# Designing an antibody Fv against Geotoga petraea MIF

The target was macrophage migration inhibitory factor (MIF) from the bacterium Geotoga petraea. Its site consisted mostly of loops, where charged side chains surrounded a group of hydrophobic and aromatic ones.

Target sequence: MPYINLKGFEEDKAISEKIVSKISEITEKPKKYIMFSNEENKISFNNKSGYLLEYRQIGELEYDKKLKIVKEITKILQEKNIHPEDIYFIFDFYPRENWGWNNKLFG

Starting antibody Fv: VH: DVKLQESGGGSVKLGGSLKLSCVVSGFSVGKFAMSWVRQTPEKRLELVAVIYGGSGRTYYPDNVKGRFTISRDNAENTLYLQMSSLKSEDTALYYCARSDDFDGSIEYWGQGTSVTVSS VL: DIQLTQSPASLAVSLGQRATISCRASQSPPSLYDLFIHWYQHKPGQPPKLLIKYVSMLASGVPARFSGSGSGTDFTLNIHPVEEEDTATYYCQHREGYTITFGGGTKLEIK

Predicted complex (target, then binder):
């Protein structure tokens, strides 16, 4: 179950739908199981403002899929004149027991 | 790039023991859900055991619980199935598999190792 | 545990026609797991091949003549048009909790 949080970007439904659709395609998981949130506060780094995409899911992703997510999401954000040098990615992977739903853990 | 290779199959007498191995490459055995799935002579597919990434929680269906043990060696990148008290119904082709931790789909399978239990 | 019943046990289909394979669950899964139906093709001498994930999502490299559908307790694999290479046994699979359950299999033969 992928969870995506985009920091530094004002809410834009068209962009979020493109991101969710691309993640669904790359991970072969239905959009139903993809969570998306967005935070307007940019990251600060070396006296510059930047954007951060946080990606979390149950289980691991292959290196090639992570790289494809980085490249394809960068293309989507470039449509809004965001330079790739200002875009950062963090990937976090969790065992089932580290996810909770409906008053229970998945594991 | 992902490869799974089973070994250790063979003929064994009723009540005997056998240990299957599966060497994996292209990923870390401890990070993904790993399963043993068997095909019976009747062409049925059955889950035999699963070990999940992270804490290494395991699951066994009732017909093998207490007789089979799934384990892994992360340093050798190898999955194991220790089988004991073998029965005729354990005769099957045993597959090593990597399953998705969330949805249980199995994209990667080994070629299988054959186990025959005879009197 | 949810049990899966496939029907028919075997079927013979003329080249170019439609094959329809049914998978029925003994009860409806909880809504979070309601899409955890997967389909496999198994040819002798080869490991099983994942065809369909999540009821209807084609796995990578699978031809568009394969399709899946269904909801609740009733799920279907369709092959149209059927080709010579489709001779195989087909299995549905469900996941709930820690366990994986397979259907009994459906053997498809080309007339």
């Amino acid at each position: 179950m992928p969870y995506i949080n985009l920091k530094g970007f004002e809410e834009d439904k068209a962009i979020s739908e493109k991101i969710v659709s691309k993640i669904s395609e790359i991970t072969e998981k239905p959009k139903k199981y993809i969570m998306f949130s967005n935070e307007e506060n940019k990251i600060s780094f070396n006296n510059k403002s930047g954007y951060l995409l946080e990606y979390r899911q149950i289980g691991e992703l292959e290196y090639d899929k992570k790289l494809k997510i980085v490249k394809e999401i960068t293309k989507i954000l470039q449509e809004k004149n965001i330079h790739p040098e200002d875009i950062y990615f963090i990937f976090d992977f969790y065992p089932r027991e580290n996810w909770g739903w409906n008053n229970k853990l998945f594991g | 790039d992902v490869k799974l290779q089973e070994s250790g199959g063979g003929s064994v007498k009723l009540g005997g023991s056998l240990k299957l191995s599966c060497v994996v490459s292209g990923f870390s055995v401890g990070k993904f859900a790993m399963s043993w799935v068997r095909q019976t002579p009747e062409k049925r597919l059955e889950l035999v055991a699963v070990i999940y990434g992270g804490s290494g929680r395991t699951y066994y269906p009732d017909n093998v619980k207490g007789r089979f043990t799934i384990s892994r060696d992360n340093a050798e990148n190898t999955l194991y199935l220790q089988m004991s008290s073998l029965k005729s119904e354990d005769t099957a082709l045993y597959y090593c598999a990597r399953s998705d931790d969330f949805d249980g789909s199995i994209e990667y399978w080994g070629q299988g190792t054959s186990v025959t239990v005879s009197s | 545990d949810i049990q899966l019943t496939q029907s028919p046990a075997s079927l013979a289909v003329s080249l170019g026609q439609r094959a329809t394979i049914s998978c029925r669950a003994s009860q409806s899964p909880p809504s979070l797991y309601d899409l955890f139906i997967h389909w496999y093709q198994h040819k002798p001498g080869q490991p099983p091949k994942l065809l369909i994930k999540y009821v209807s999502m084609l796995a990578s490299g699978v031809p568009a003549r394969f399709s899946g559908s269904g909801s609740g307790t009733d799920f279907t694999l369709n092959i149209h048009p059927v080709e010579e290479e489709d001779t195989a046994t087909y299995y549905c699979q469900h996941r709930e909790g820690y366990t994986i359950t397979f259907g009994g299999g459906t053997k498809l033969e080309i007339k």

Heavy- and light-chain residues carry the prefixes H: and L:, target residues have no prefix, and numbering is sequential along each chain. The site included M1, the stretch from E28 to Y33, I58 to E62, R96 and E97, and the C-terminal W101, F106 and G107.

All structures and binding effects were computed, not measured, with each outcome reflecting how a predicted interface was rated. Each mutant was made from, and compared with, the best design so far, called the template.

## H:D101E

H:D101, in CDR-H3, lay against G59 and hydrogen-bonded to R96 through its backbone. With glutamate there, computed binding was essentially unchanged, and the template stayed.

The longer side chain kept both contacts and also packed against I58 and R96. The position apparently had room for either acid, and the added reach brought no clear benefit.

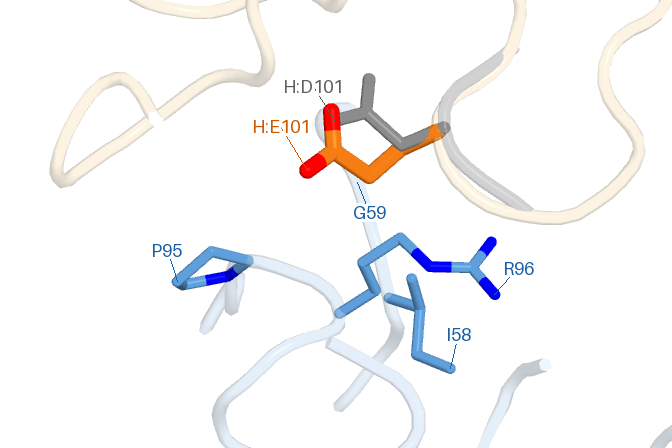
H:D101E beside I58, G59, P95 and R96, with the old side chain in gray, the new one in orange and target residues in blue. In every panel, a dashed line is a polar contact in that particular model; the text goes by what most predictions agree on, which may be fewer bonds.

## L:D34E/L:L35G

In CDR-L1, L:D34 formed a salt bridge with K32, while L:L35 rested on P30, K32 and Y33. The double substitution left predicted affinity about level and was not kept.

L:E34 found no stable partner, L:G35 only grazed Y33, and L:S31 lost its backbone hydrogen bond to K32. Framework residue L:K53 gained a hydrogen bond to the E28 backbone. Tolerance of these losses suggested that the contacts with K32 were dispensable.

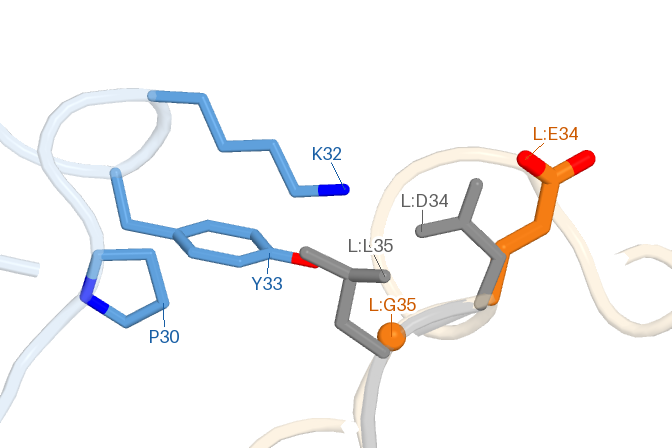
L:D34E and L:L35G with P30, K32 and Y33.

## L:L32F

L:L32, also in CDR-L1, sat among M1, Y33, W101 and F106, with a backbone hydrogen bond to Y33. Computed binding went up with phenylalanine, and this mutant became the template.

The ring kept the same partners and the hydrogen bond. Elsewhere, L:K53 gained packing against E28, and L:G97 lost its backbone hydrogen bond to R96. A larger, flat side chain probably filled this aromatic pocket better than leucine had.

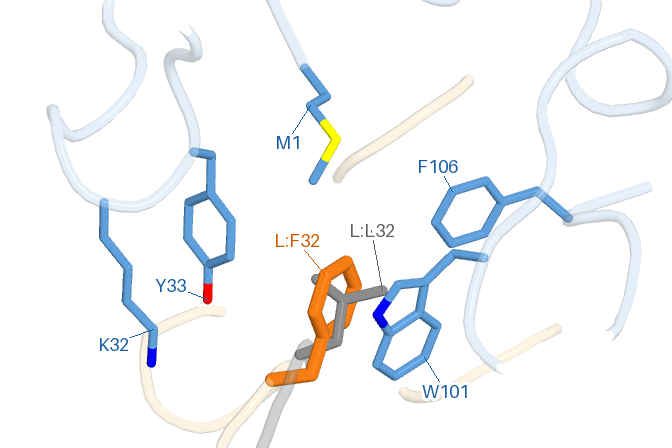
L:L32F with M1, K32, Y33, W101 and F106.

## L:M57E

L:M57, in CDR-L2, lay along E28, K29 and P30. Glutamate gave a lower predicted affinity and was discarded.

The new side chain made only faint contact with those residues. Although K29 offered a positive charge, no salt bridge formed. A carboxylate is costly to strip of water, and it was probably a poor cover for a proline ring beside the acidic E28.

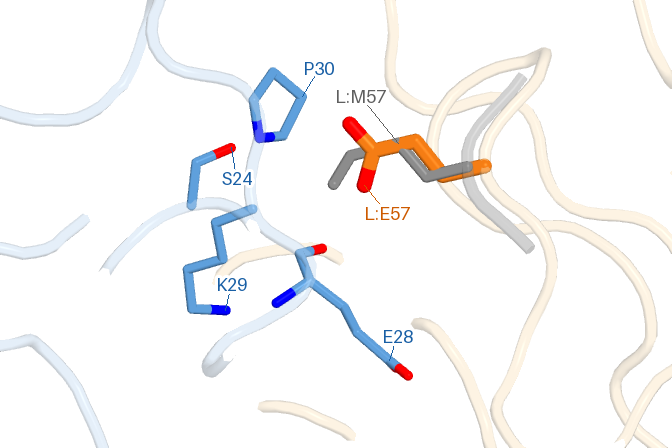
L:M57E with S24, E28, K29 and P30.

## L:L35V

In the template, L:L35 touched P30 and Y33. Shortening it to valine made little difference to computed binding, so leucine remained.

Valine retained only the Y33 contact. L:S31 lost its bond to K32, and L:K53 sat near the like-charged K29. As with the earlier glycine, bulk at this position seemed to matter little.

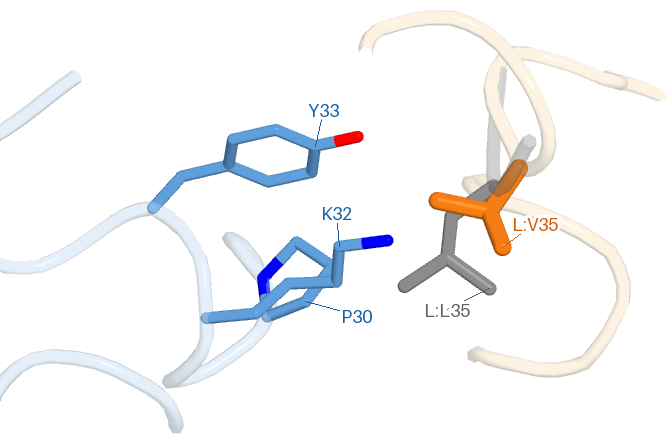
L:L35V with P30, K32 and Y33.

## L:A59L/L:S60G

Both CDR-L2 residues were near E28: L:A59 brushed it, and L:S60 hydrogen-bonded to it through the backbone. Predicted affinity held steady, and neither substitution was carried forward.

Leucine made no more contact than alanine had, and glycine preserved the hydrogen bond. A main-chain bond can survive the loss of a side chain, which probably explained the tolerance at L:60.

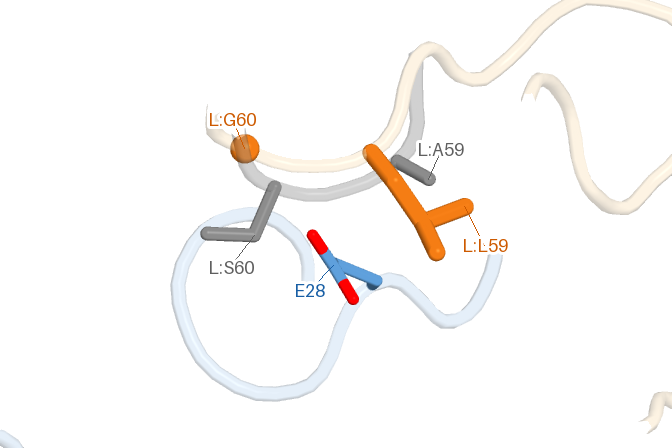
L:A59L and L:S60G near E28.

## H:S55N/L:S60D

H:S55, in CDR-H2, hydrogen-bonded to E97 through both side chain and backbone, while the L:S60 backbone bonded to E28. There was no clear shift in computed binding, and the template was retained.

Asparagine kept the bonds to E97 and added packing. Aspartate kept the bond to E28 but placed a like charge beside it. A small gain and a small penalty might have cancelled, or both substitutions might have been neutral.

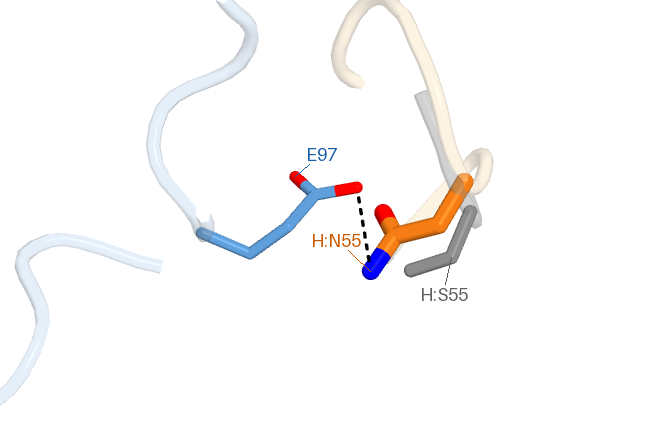
H:S55N beside E97.

## L:Y54L

The ring of L:Y54, in CDR-L2, covered K29, P30 and Y33. Computed binding went down sharply with leucine, and the mutant was rejected.

The complex could no longer be placed with confidence, so no new contacts could be described. Tyrosine offers a broad face to proline, to another aromatic ring and to the aliphatic part of lysine. Leucine, though hydrophobic, probably could not span that surface.

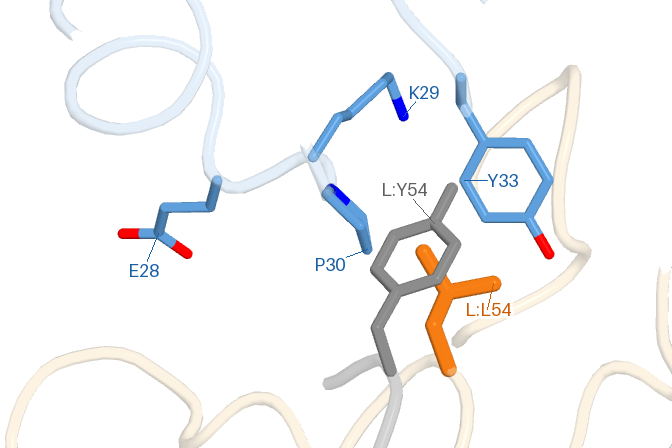
L:Y54L with E28, K29, P30 and Y33.

## H:F102Y

H:F102 reached from CDR-H3 to M1, Y33 and I58. Predicted affinity was lower with tyrosine, so phenylalanine stayed.

Tyrosine still touched M1 and I58 and gained a backbone hydrogen bond to R96, but it lost Y33. The added hydroxyl may have fitted poorly in these nonpolar surroundings and shifted the ring. Even a conservative substitution can be costly where packing is close.

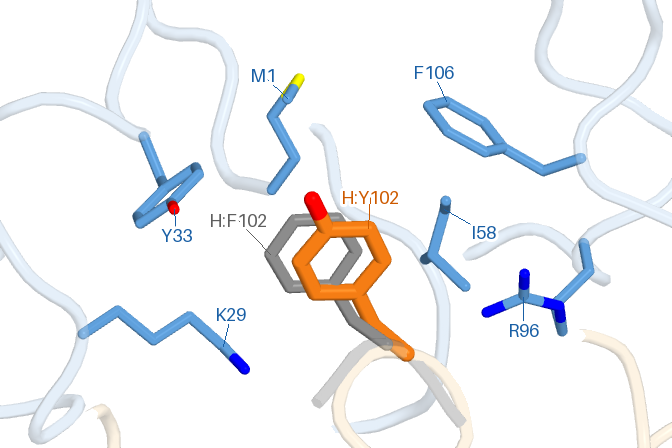
H:F102Y with M1, K29, Y33, I58, R96 and F106.

## L:S31A/L:A59G

L:S31, in CDR-L1, made a backbone hydrogen bond to K32, and L:A59 lay just within reach of E28. Trimming both left computed binding much as before, and the template did not change.

Alanine kept the bond to K32, while glycine remained marginal to E28. Neither original side chain appeared to contribute much.

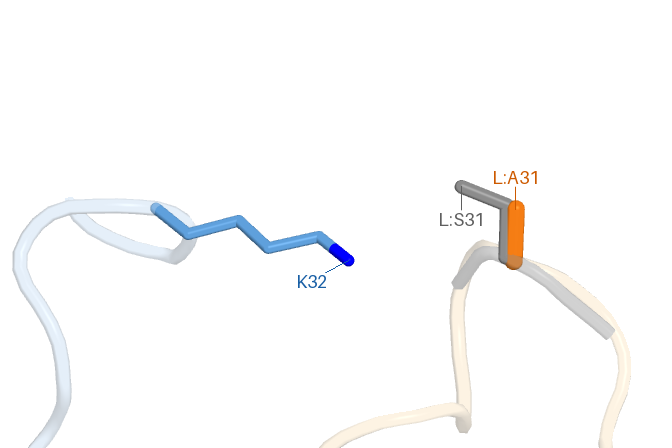
L:S31A beside K32.

## L:M57L

This mutant put leucine in place of L:M57, which contacted E28, K29 and P30. Predicted affinity was comparable to the template's, and methionine was kept.

Leucine gave up E28 but still packed on K29 and P30. Set beside the glutamate mutant, this suggested that nonpolar cover of K29 and P30 was what the position supplied.

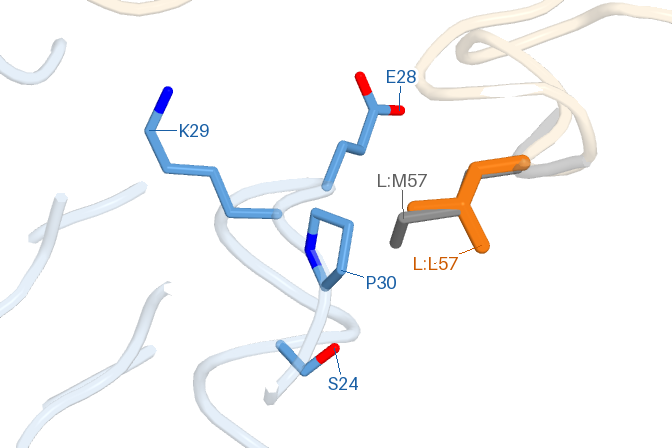
L:M57L with S24, E28, K29 and P30.

## H:S55T

H:S55, the hydrogen-bonding partner of E97, was changed to threonine. Computed binding stayed level, and the substitution was not adopted.

Threonine preserved the side-chain and backbone bonds and added some packing on E97. Serine, threonine and asparagine can all donate a hydrogen bond to a carboxylate, which probably made them interchangeable here.

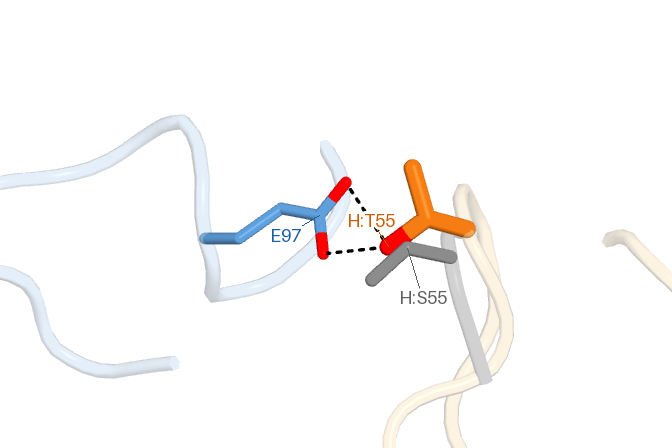
H:S55T beside E97.

## L:F36M

L:F36, in CDR-L1, leaned on Y33. Methionine produced a similar predicted affinity, leaving the template in place.

The flexible side chain still met Y33, and H:F102 picked up a backbone hydrogen bond to R96. This contact with Y33 seemed not to require an aromatic ring.

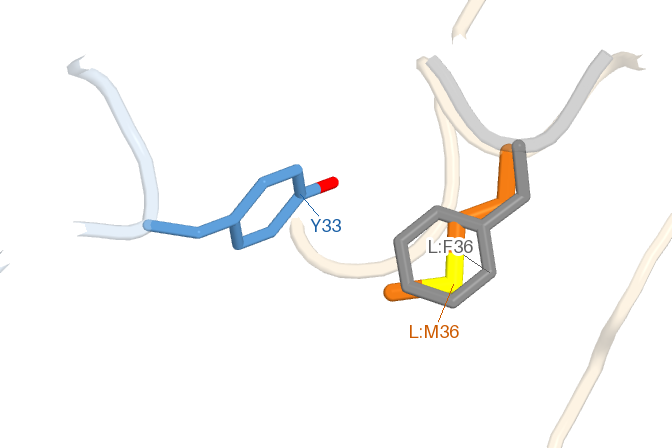
L:F36M beside Y33.

## H:D101K

This substitution reversed the charge of H:D101, which touched G59 and bonded to R96 through its backbone. Computed binding went down, and aspartate was retained.

Lysine kept those contacts and also packed on R96, while H:K31 lost its contact with E60. Since glutamate had packed on R96 without penalty, the likelier problem was a positive charge beside the arginine.

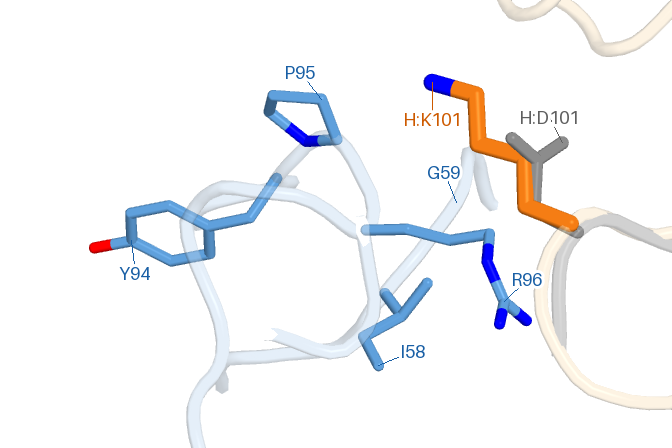
H:D101K with I58, G59, Y94, P95 and R96.

## L:R95F/L:I100T

In CDR-L3, L:R95 held its positive charge close to R96, whereas L:I100 had no lasting contact with the target. Predicted affinity was higher for the double mutant, which became the new template.

L:F95 only skimmed R96, L:T100 stayed out of contact, and L:G97 regained its backbone hydrogen bond to R96. Relief of charge repulsion was a plausible cause. However, neither substitution was tested alone, and threonine could have contributed by altering the loop.

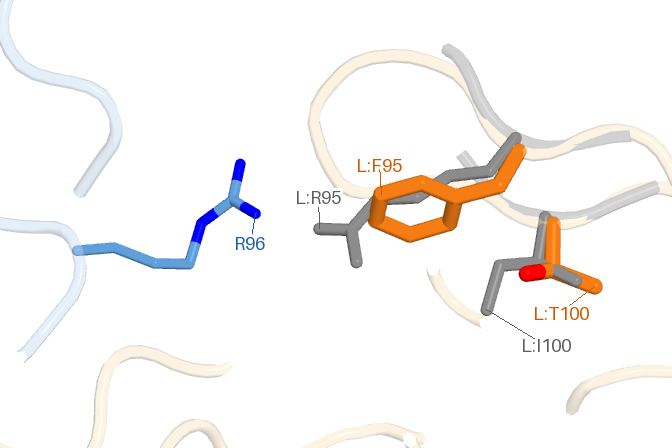
L:R95F and L:I100T with R96.

## L:L35N

In the new template, L:L35 packed on P30, K32 and Y33. With polar asparagine, computed binding showed no real change, and leucine was kept.

Asparagine packed on Y33 and hydrogen-bonded to it. H:F102 gained contact with K29 as L:Y54 lost it, L:K53 bonded to the E28 backbone, and L:S31 lost its bond to K32. The interface seemed able to adjust around quite different residues at L:35.

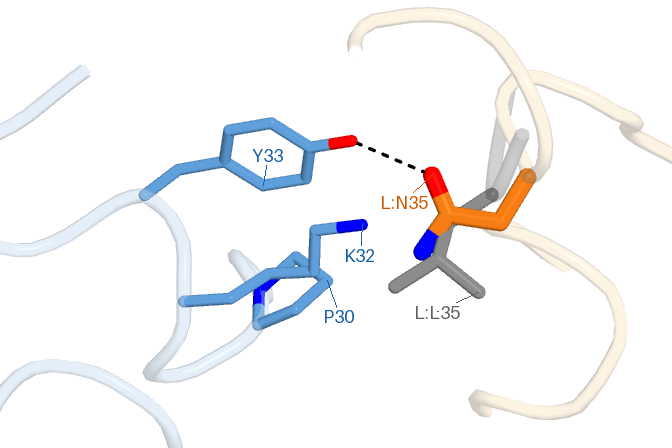
L:L35N with P30, K32 and Y33.

## L:F32L

This substitution restored leucine at L:32, where phenylalanine contacted M1, Y33, W101 and F106. The result was a lower predicted affinity, so phenylalanine stayed.

Leucine kept the backbone bond to Y33 and the aromatic partners but lost M1, and L:K53 no longer packed on E28. Leucine had reached M1 in the starting design, so overall filling of the pocket was a likelier explanation than that contact alone. The preference for phenylalanine held in both backgrounds.

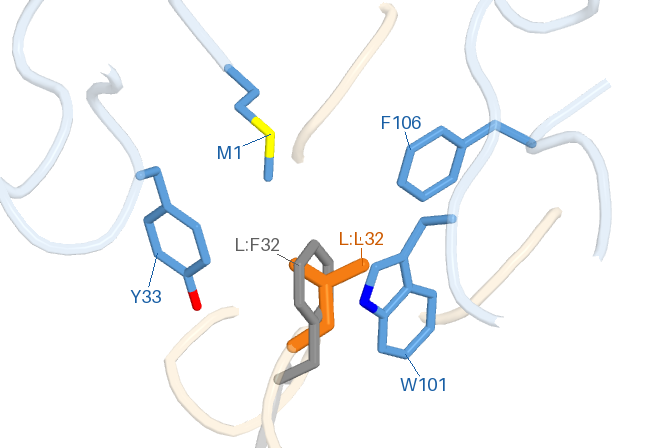
L:F32L with M1, Y33, W101 and F106.

## The final design

The best design carried L:L32F/L:R95F/L:I100T. Its predicted affinity was much higher than that of the starting Fv, although the modelled interface was only moderately confident.

Final sequence: VH: DVKLQESGGGSVKLGGSLKLSCVVSGFSVGKFAMSWVRQTPEKRLELVAVIYGGSGRTYYPDNVKGRFTISRDNAENTLYLQMSSLKSEDTALYYCARSDDFDGSIEYWGQGTSVTVSS VL: DIQLTQSPASLAVSLGQRATISCRASQSPPSFYDLFIHWYQHKPGQPPKLLIKYVSMLASGVPARFSGSGSGTDFTLNIHPVEEEDTATYYCQHFEGYTTTFGGGTKLEIK

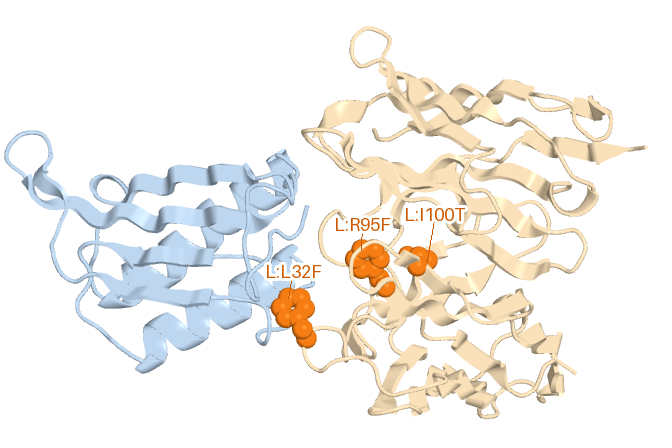
The final complex, with the target in pale blue, the binder in pale orange and side chains that differ from the start as orange spheres.

## What this target wants from a binder

The predictions favored aromatic side chains around Y33. Phenylalanine at L:32 suited the pocket of M1, Y33, W101 and F106, phenylalanine at H:102 covered M1, Y33 and I58, and tyrosine at L:54 spanned K29, P30 and Y33. Beside them, L:57 did best with a nonpolar residue, either methionine or leucine.

Near R96, the predictions favored avoiding positive charge. H:101 accepted either acid, and computed binding went up when L:R95 was replaced together with L:I100. Salt bridges from H:D100 and H:D103 to K29, H:R98 to E62 and L:K53 to E28 were present in both the starting and final designs, but those positions were never varied.

Small hydrogen-bond donors served equally well at H:55, and L:31, L:34, L:35, L:36, L:59 and L:60 tolerated the substitutions tried, several only in pairs. The choices to avoid, by these predictions, were leucine at L:32, tyrosine at H:102, glutamate at L:57, lysine at H:101 and, above all, leucine in place of the ring at L:54.